# Fitting a minibinder to an EAL domain

How can a small protein cover greasy side chains on a target while also satisfying the polar groups among them? The site on this EAL domain protein from Carnobacterium mixes nonpolar helix faces, charged residues and strand backbone that can take hydrogen bonds.

Target sequence: MIRWQVPWEDDLRYPDQFIPLAEQTGHIIQLSEQIIEMACHQIKVWLNLGFTIPVSLNLSANDFHGDALVCLVAKQLAKHQIPPNLLELEITETVLMADLAESQKNLKQLHKMGVQLSIDDFGTGYSSLRYVIDFPIQSLKIDRSFTEALNLDAKVTAVTETIIQLADKLHLQVIVEGVETKEQLATLKTMGNFIIQGYYFSKPVSAKDVTDKWLKG

Starting binder, 71 residues: DEDDGPIPPRVEISLNDNALRANVIAVKGGKIRNIEIEFHPKTPEELEKALEEMEEKLDKIIEKFLKKYKS

Folding the sequences together gives this model.
């Protein structure tokens, strides 16, 4: 159970901004520990049943400061005795660029453990080819805002193609988010074959409906 | 010959804004399926409950995909 005080409030509150406030105050590390622990536990449960199910975690920007995330991941990998390559961390471009030296140090340590690493929301922040070369990552995720603008904005389409070709030259896997139409898919396929992974055709559903609606198939 | 049989599903978990989400992504019948579980916890107690419920729902979803995979 996670419980804390927000520093600017008179009493303990649980507002509708619980998660964003935890991110702003630097208390997010306790939330991240619970999620990392749950993920590692689930990977182990599935391994014991004979199933190899990779889990990707997209955690908050504040998790990546200092060595707290590296220590948490190392602790949970050791605790649950799972292959590290079944755990993937997705880190946004904006977070990585906030402190390049610290990011490179943390990524090197995570990579040395065998954890998979990807840049999420690539192309939406401040980016430099130099830094992408220096990071020990395996994949890039192209944000849905690029996909939504395909065939509608020639500059966005050209940038999307450039990102895909950059990833190819750097031997990175590309995951394109937000593919909703066959036209978008057809356009992306003209840019390269390596981008077919990681697109979605299903609409999100609430947690209240997910089991009954999607599992009764 | 379809490739959806030998590829196991993968799980993505995110914590951002006001939401805790999990997405189960699998190939079934040559198509990508995405099942999303989403919670909006407003207290630490609700978050703990949401994580427990997420584990339970993930197990059900994965078992259903894998039963169809093995049969």

All structures and outcomes here come from computation, not from experiment. Edits always refer to the binder, and each mutant is made from and compared with the current lead, initially the starting design.

## Mutant 1

Do D17P, E55Q and I62V improve binding?

Prediction: No, binding is neither better nor worse.

Loop residue Pro17 rests against the target's Pro20. In the binder's helix, Gln55 keeps glutamate's hydrogen bond to target His41 and adds one to Gln42, while Val62 meets the same Trp46 and Ile53 as isoleucine. Such similar contacts may explain the tie, and the starting design stays.

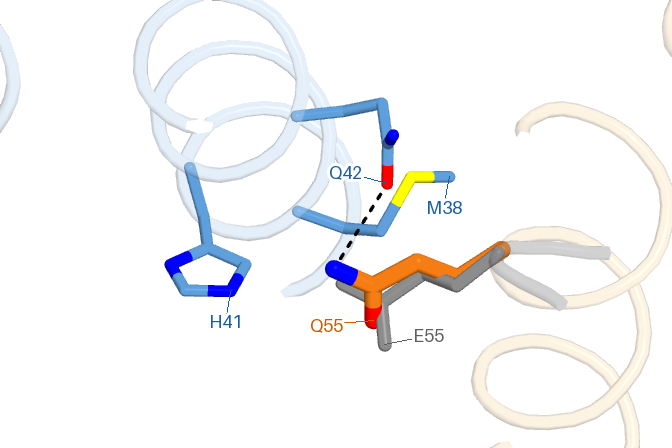
E55Q beside target Met38, His41 and Gln42, with the old side chain gray, the new one orange and target residues blue. Here and below, any dashes link polar atoms that lie close in one sampled model; a bond that most other predictions lack is treated as absent in the text.

## Mutant 2

Are L20I, L47Q and I62F bad news for binding?

Prediction: Neither good nor bad.

Strand residue Ile20 reaches target Leu31. Helix residue Gln47 trades contact with target Phe18 for a hydrogen bond to His27, and the bulkier Phe62 adds target Leu49 and Phe51. The binder shifts and loses contacts elsewhere, perhaps offsetting these gains. No edit is kept.

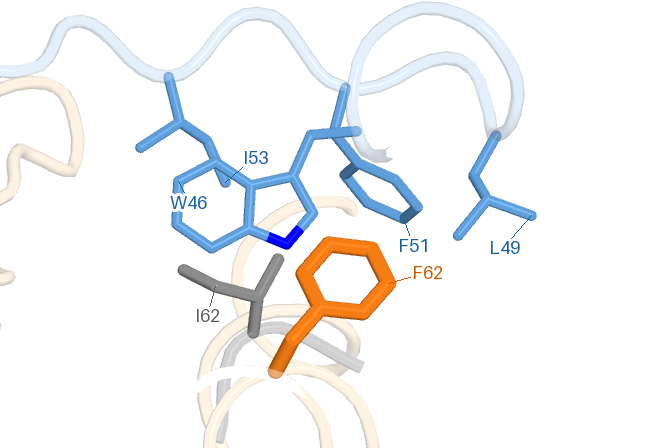
I62F among target Trp46, Leu49, Phe51 and Ile53.

## Mutant 3

Do P44F, E48Q and E63R enhance affinity over the current lead?

Prediction: Yes, affinity is enhanced.

All three lie in the binder's helix. Pro44 touches target Phe18, whereas Phe44 also covers Leu31. Gln48 grazes target Gln34, and Arg63 lies against Leu49, where neither glutamate has a steady contact. Burying more nonpolar surface plausibly helps, though no edit is tested alone. This mutant becomes the current lead.

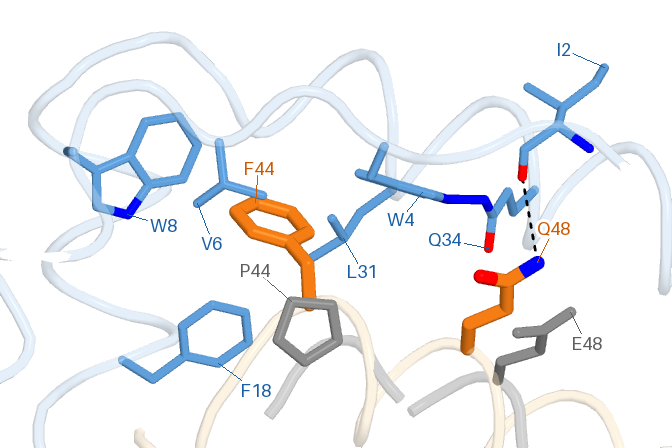
P44F and E48Q near target Phe18, Leu31 and Gln34.

## Mutant 4

Do I32E, N34E and K70L raise, lower or preserve binding?

Prediction: They preserve it.

In the binder's third strand, Glu32 loses target Tyr200 but hydrogen-bonds to the backbone at Ser202. Glu34 retains backbone pairing with target Val205, which needs no particular side chain. Near the binder's end, Leu70 touches target Phe51 as lysine does. The current lead stays.

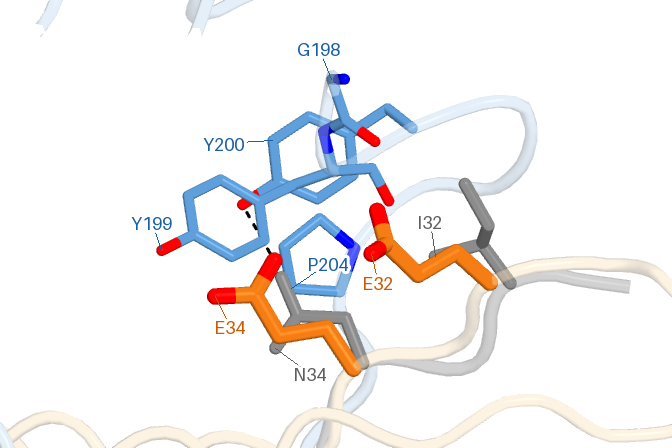
I32E and N34E near target Tyr199, Tyr200 and Pro204.

## Mutant 5

What do D17T, K42M and L47D mean for binding?

Prediction: Greatly reduced binding.

Loop residues Thr17 and Met42 have no steady partners, so Lys42's contact with target Pro15 is gone. Asp47 loses target Phe18 and puts a carboxylate against Leu31, and the binder shifts. Stripping water from a charge beside a nonpolar patch is costly, making L47D the likeliest cause. The edits are dropped.

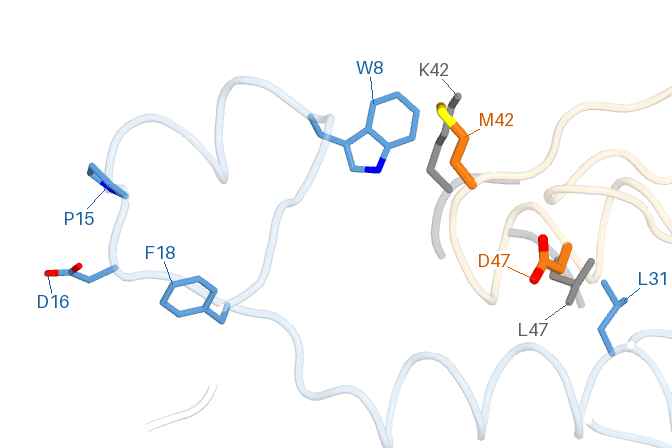
K42M and L47D near target Pro15, Phe18 and Leu31.

## Mutant 6

Does R33M represent an improvement in binding?

Prediction: No, binding is about the same.

At this third-strand position, both arginine and methionine lie against target Trp214. The ring seems content with a long carbon chain, charged or not. Arg33 stays.

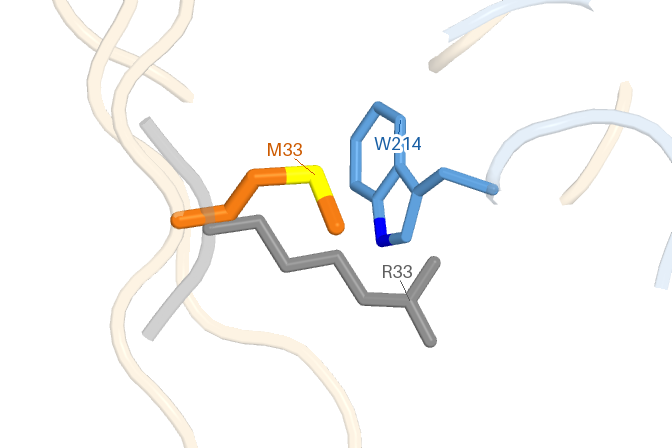
R33M beside target Trp214.

## Mutant 7

Do D17A, F44K and I62L spell trouble for binding?

Prediction: Yes, serious trouble.

Lys44 hydrogen-bonds to target Gln30 but abandons Phe18 and Leu31. Ala17 touches target Gln17. Leu62 keeps isoleucine's partners, although nearby binder Asp59 loses its hydrogen bond to target Trp46. Uncovering the nonpolar patch probably hurts most, but the edits cannot be separated. None is kept.

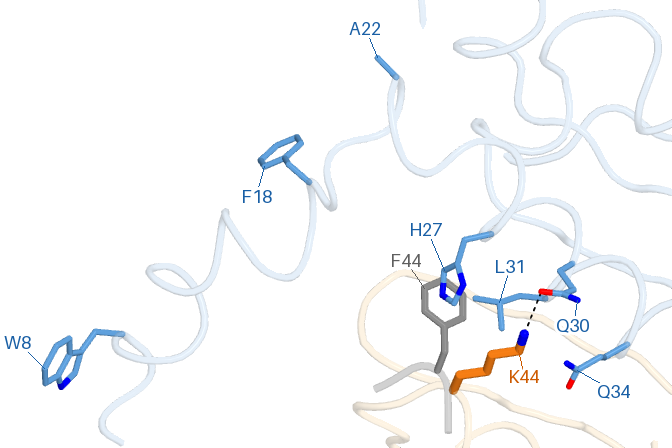
F44K near target Phe18, Gln30 and Leu31.

## Mutant 8

Does K70G show enhanced affinity over the current lead?

Prediction: No, affinity is comparable.

Without a side chain, binder position 70 only brushes target Phe51. Lysine's contact there apparently contributes little. The current lead stands.

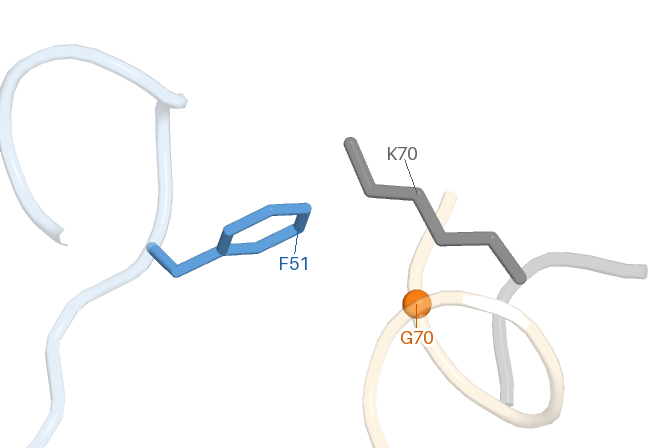
K70G beside target Phe51.

## Mutant 9

Do E2D, N18S and T43I raise, lower or preserve binding?

Prediction: They lower it sharply, and the binder cannot be placed with confidence.

All three are loop positions. In the current lead, Glu2 has no steady partner, Asn18 touches target Asp16, and Thr43 grazes target Phe18. These sparse contacts do not explain the drop. The edits are discarded.

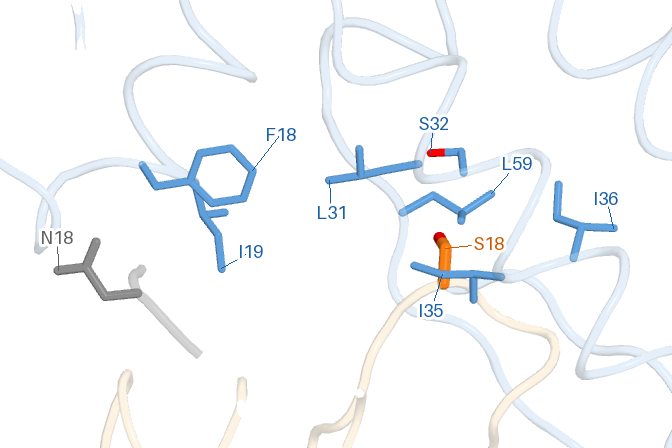
N18S, laid onto the earlier design's pose, near target Phe18, Ile19 and Leu31.

## Mutant 10

What is the consequence of R33L, K42M and F44Y for binding?

Prediction: Essentially unaltered binding.

Leu33 still meets target Trp214, and Met42 exchanges target Pro15 for faint contacts with Ile2 and Phe18. Tyr44 swaps target Phe18 for His27 but still covers Leu31, so either aromatic ring seems to serve. Tolerance of K42M here strengthens the case against L47D in mutant 5. Nothing carries forward.

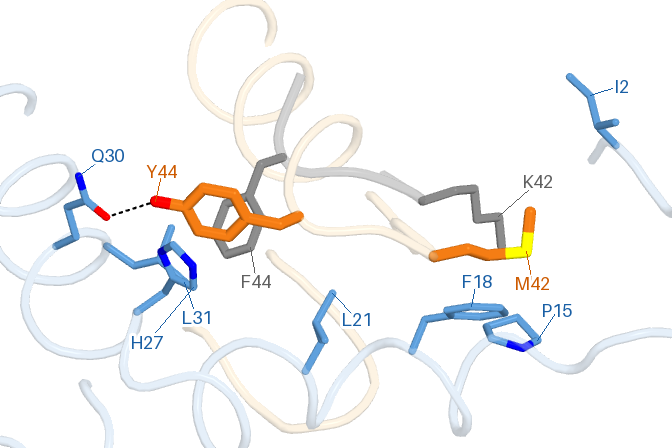
F44Y and K42M near target Ile2, Pro15, Phe18, His27 and Leu31.

## Mutant 11

Does L47F improve binding?

Prediction: Yes, an improvement.

Leu47 touches target Phe18 and Leu31. Phe47 gives up Phe18 but spans Leu31, Gln34 and Ile35, and neighbouring binder Phe44 likewise trades Phe18 for Gln34. The larger ring probably fits this helix face more fully. This single edit earns the credit, and the mutant becomes the current lead.

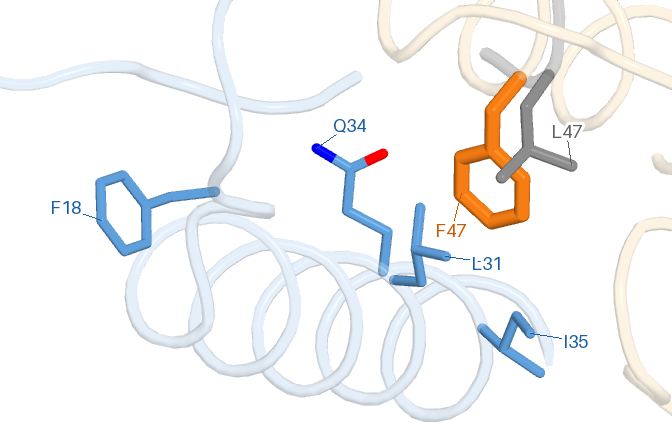
L47F among target Phe18, Leu31, Gln34 and Ile35.

## Mutant 12

Are D17G, V27R and L58M bad news for binding?

Prediction: They are neither good nor bad.

Binder positions 17 and 27 lack steady target contacts before and after. In the helix, Met58 meets target Met38 instead of leucine's partner Trp46, apparently an even exchange of nonpolar contacts. The current lead remains.

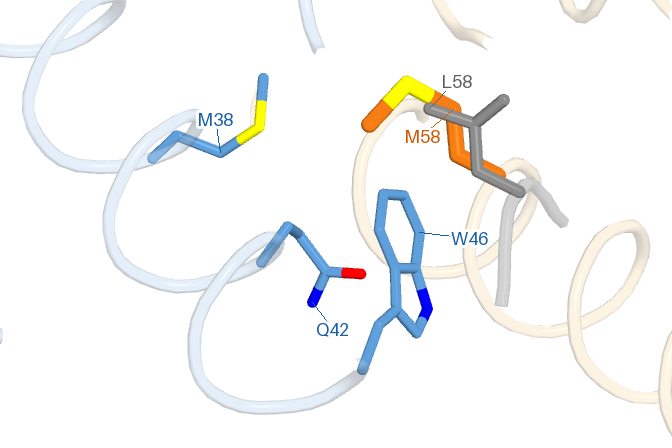
L58M near target Met38, Gln42 and Trp46.

## Mutant 13

Do P8E, P9M and K28R enhance affinity?

Prediction: No, it is comparable.

In the binder's opening loop, Glu8 loses a faint contact with target Thr52, and Met9 loosens proline's contact with Ile53. Strand residue Arg28 loses lysine's packing and backbone hydrogen bond with target Trp214. Binder Lys64 now touches that tryptophan, possibly compensating. No edit is kept.

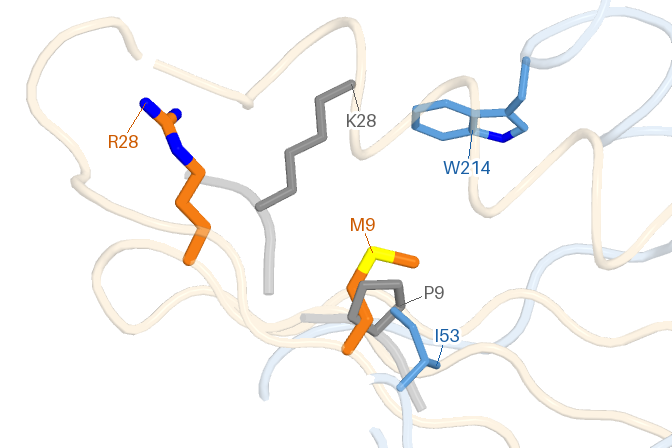
P9M and K28R with target Ile53 and Trp214.

## Mutant 14

Do E36M, Q48E and Y69H raise, lower or preserve binding?

Prediction: They preserve it.

Strand residue Met36 stays against target Pro204 but loses backbone pairing with Val205. Position 69 has no steady partner either way. Restored Glu48 grazes target Gln34 just as glutamine does, hinting that E48Q matters little in mutant 3. The current lead is unchanged.

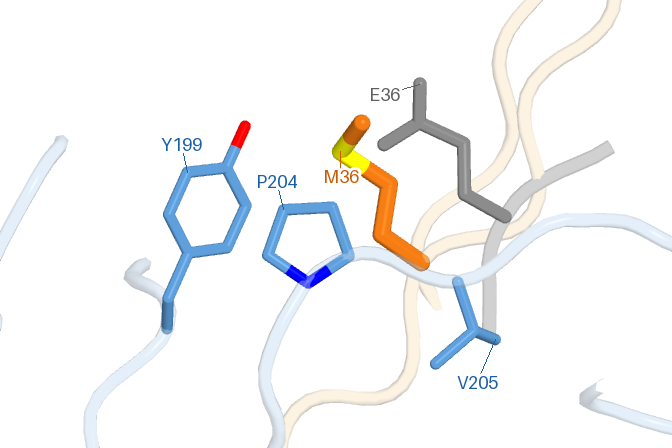
E36M near target Tyr199, Pro204 and Val205.

## Mutant 15

What does V27R alone do to binding?

Prediction: It leaves binding about the same.

Neither valine nor arginine at this second-strand position holds a steady target contact, so the added charge probably has nothing to engage. Val27 stays.

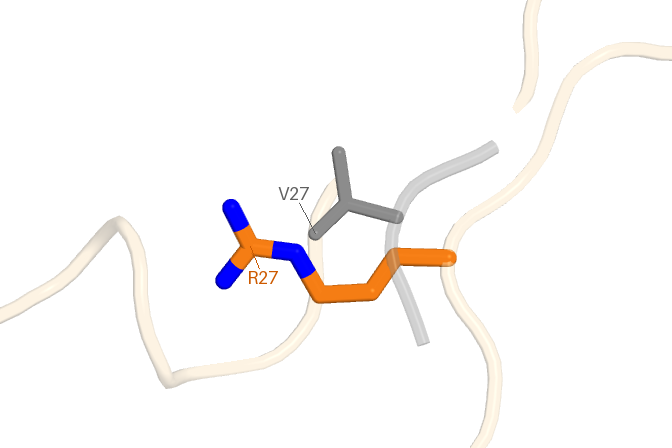
V27R, with no target residue close enough to draw.

## What this target wants

The best design is mutant 11, carrying P44F, L47F, E48Q and E63R. It has a confidently modelled interface and is predicted to bind far better than the starting design.

Final sequence: DEDDGPIPPRVEISLNDNALRANVIAVKGGKIRNIEIEFHPKTFEEFQKALEEMEEKLDKIIRKFLKKYKS

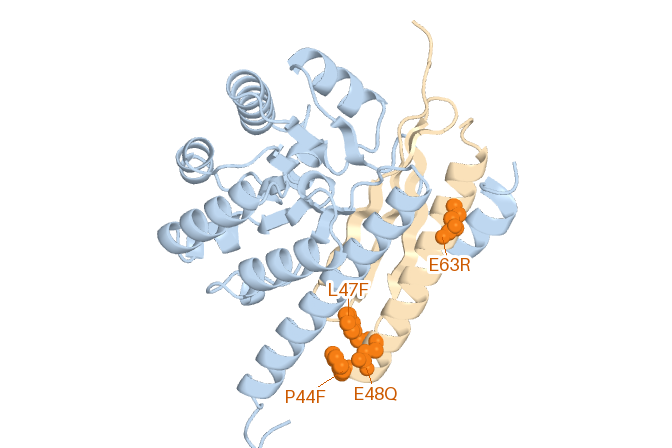
The final complex, with the target pale blue, the binder pale orange and side chains that differ from the start as orange spheres.

The predictions favor aromatic rings at binder positions 44 and 47, covering the target helix around Leu31, Gln34 and Ile35. The evidence is clearest for Phe47. Further along the binder's helix, nonpolar residues at 51, 54, 58 and 62 cover target Met38, Trp46 and Ile53, while polar residues at 55 and 59 hydrogen-bond to His41, Gln42 and Trp46.

Binder Val11, Ile13 and Leu15 pair their backbone with target Pro54, Ser56 and Asn58, flanked by salt bridges from binder Arg10 and Glu12 to target Glu88 and Lys141. The third strand pairs with target Val205 and sets binder Ile35 against Val210 and Trp214. Apart from that backbone pairing, these anchors go unedited, so their importance is inferred from the model.

Binder positions 27, 33 and 70 appear forgiving. The predictions argue against Lys44 and Asp47, which bring charge to the nonpolar patch, and against combining the loop edits E2D, N18S and T43I, although each warning rests on a mutant with several edits.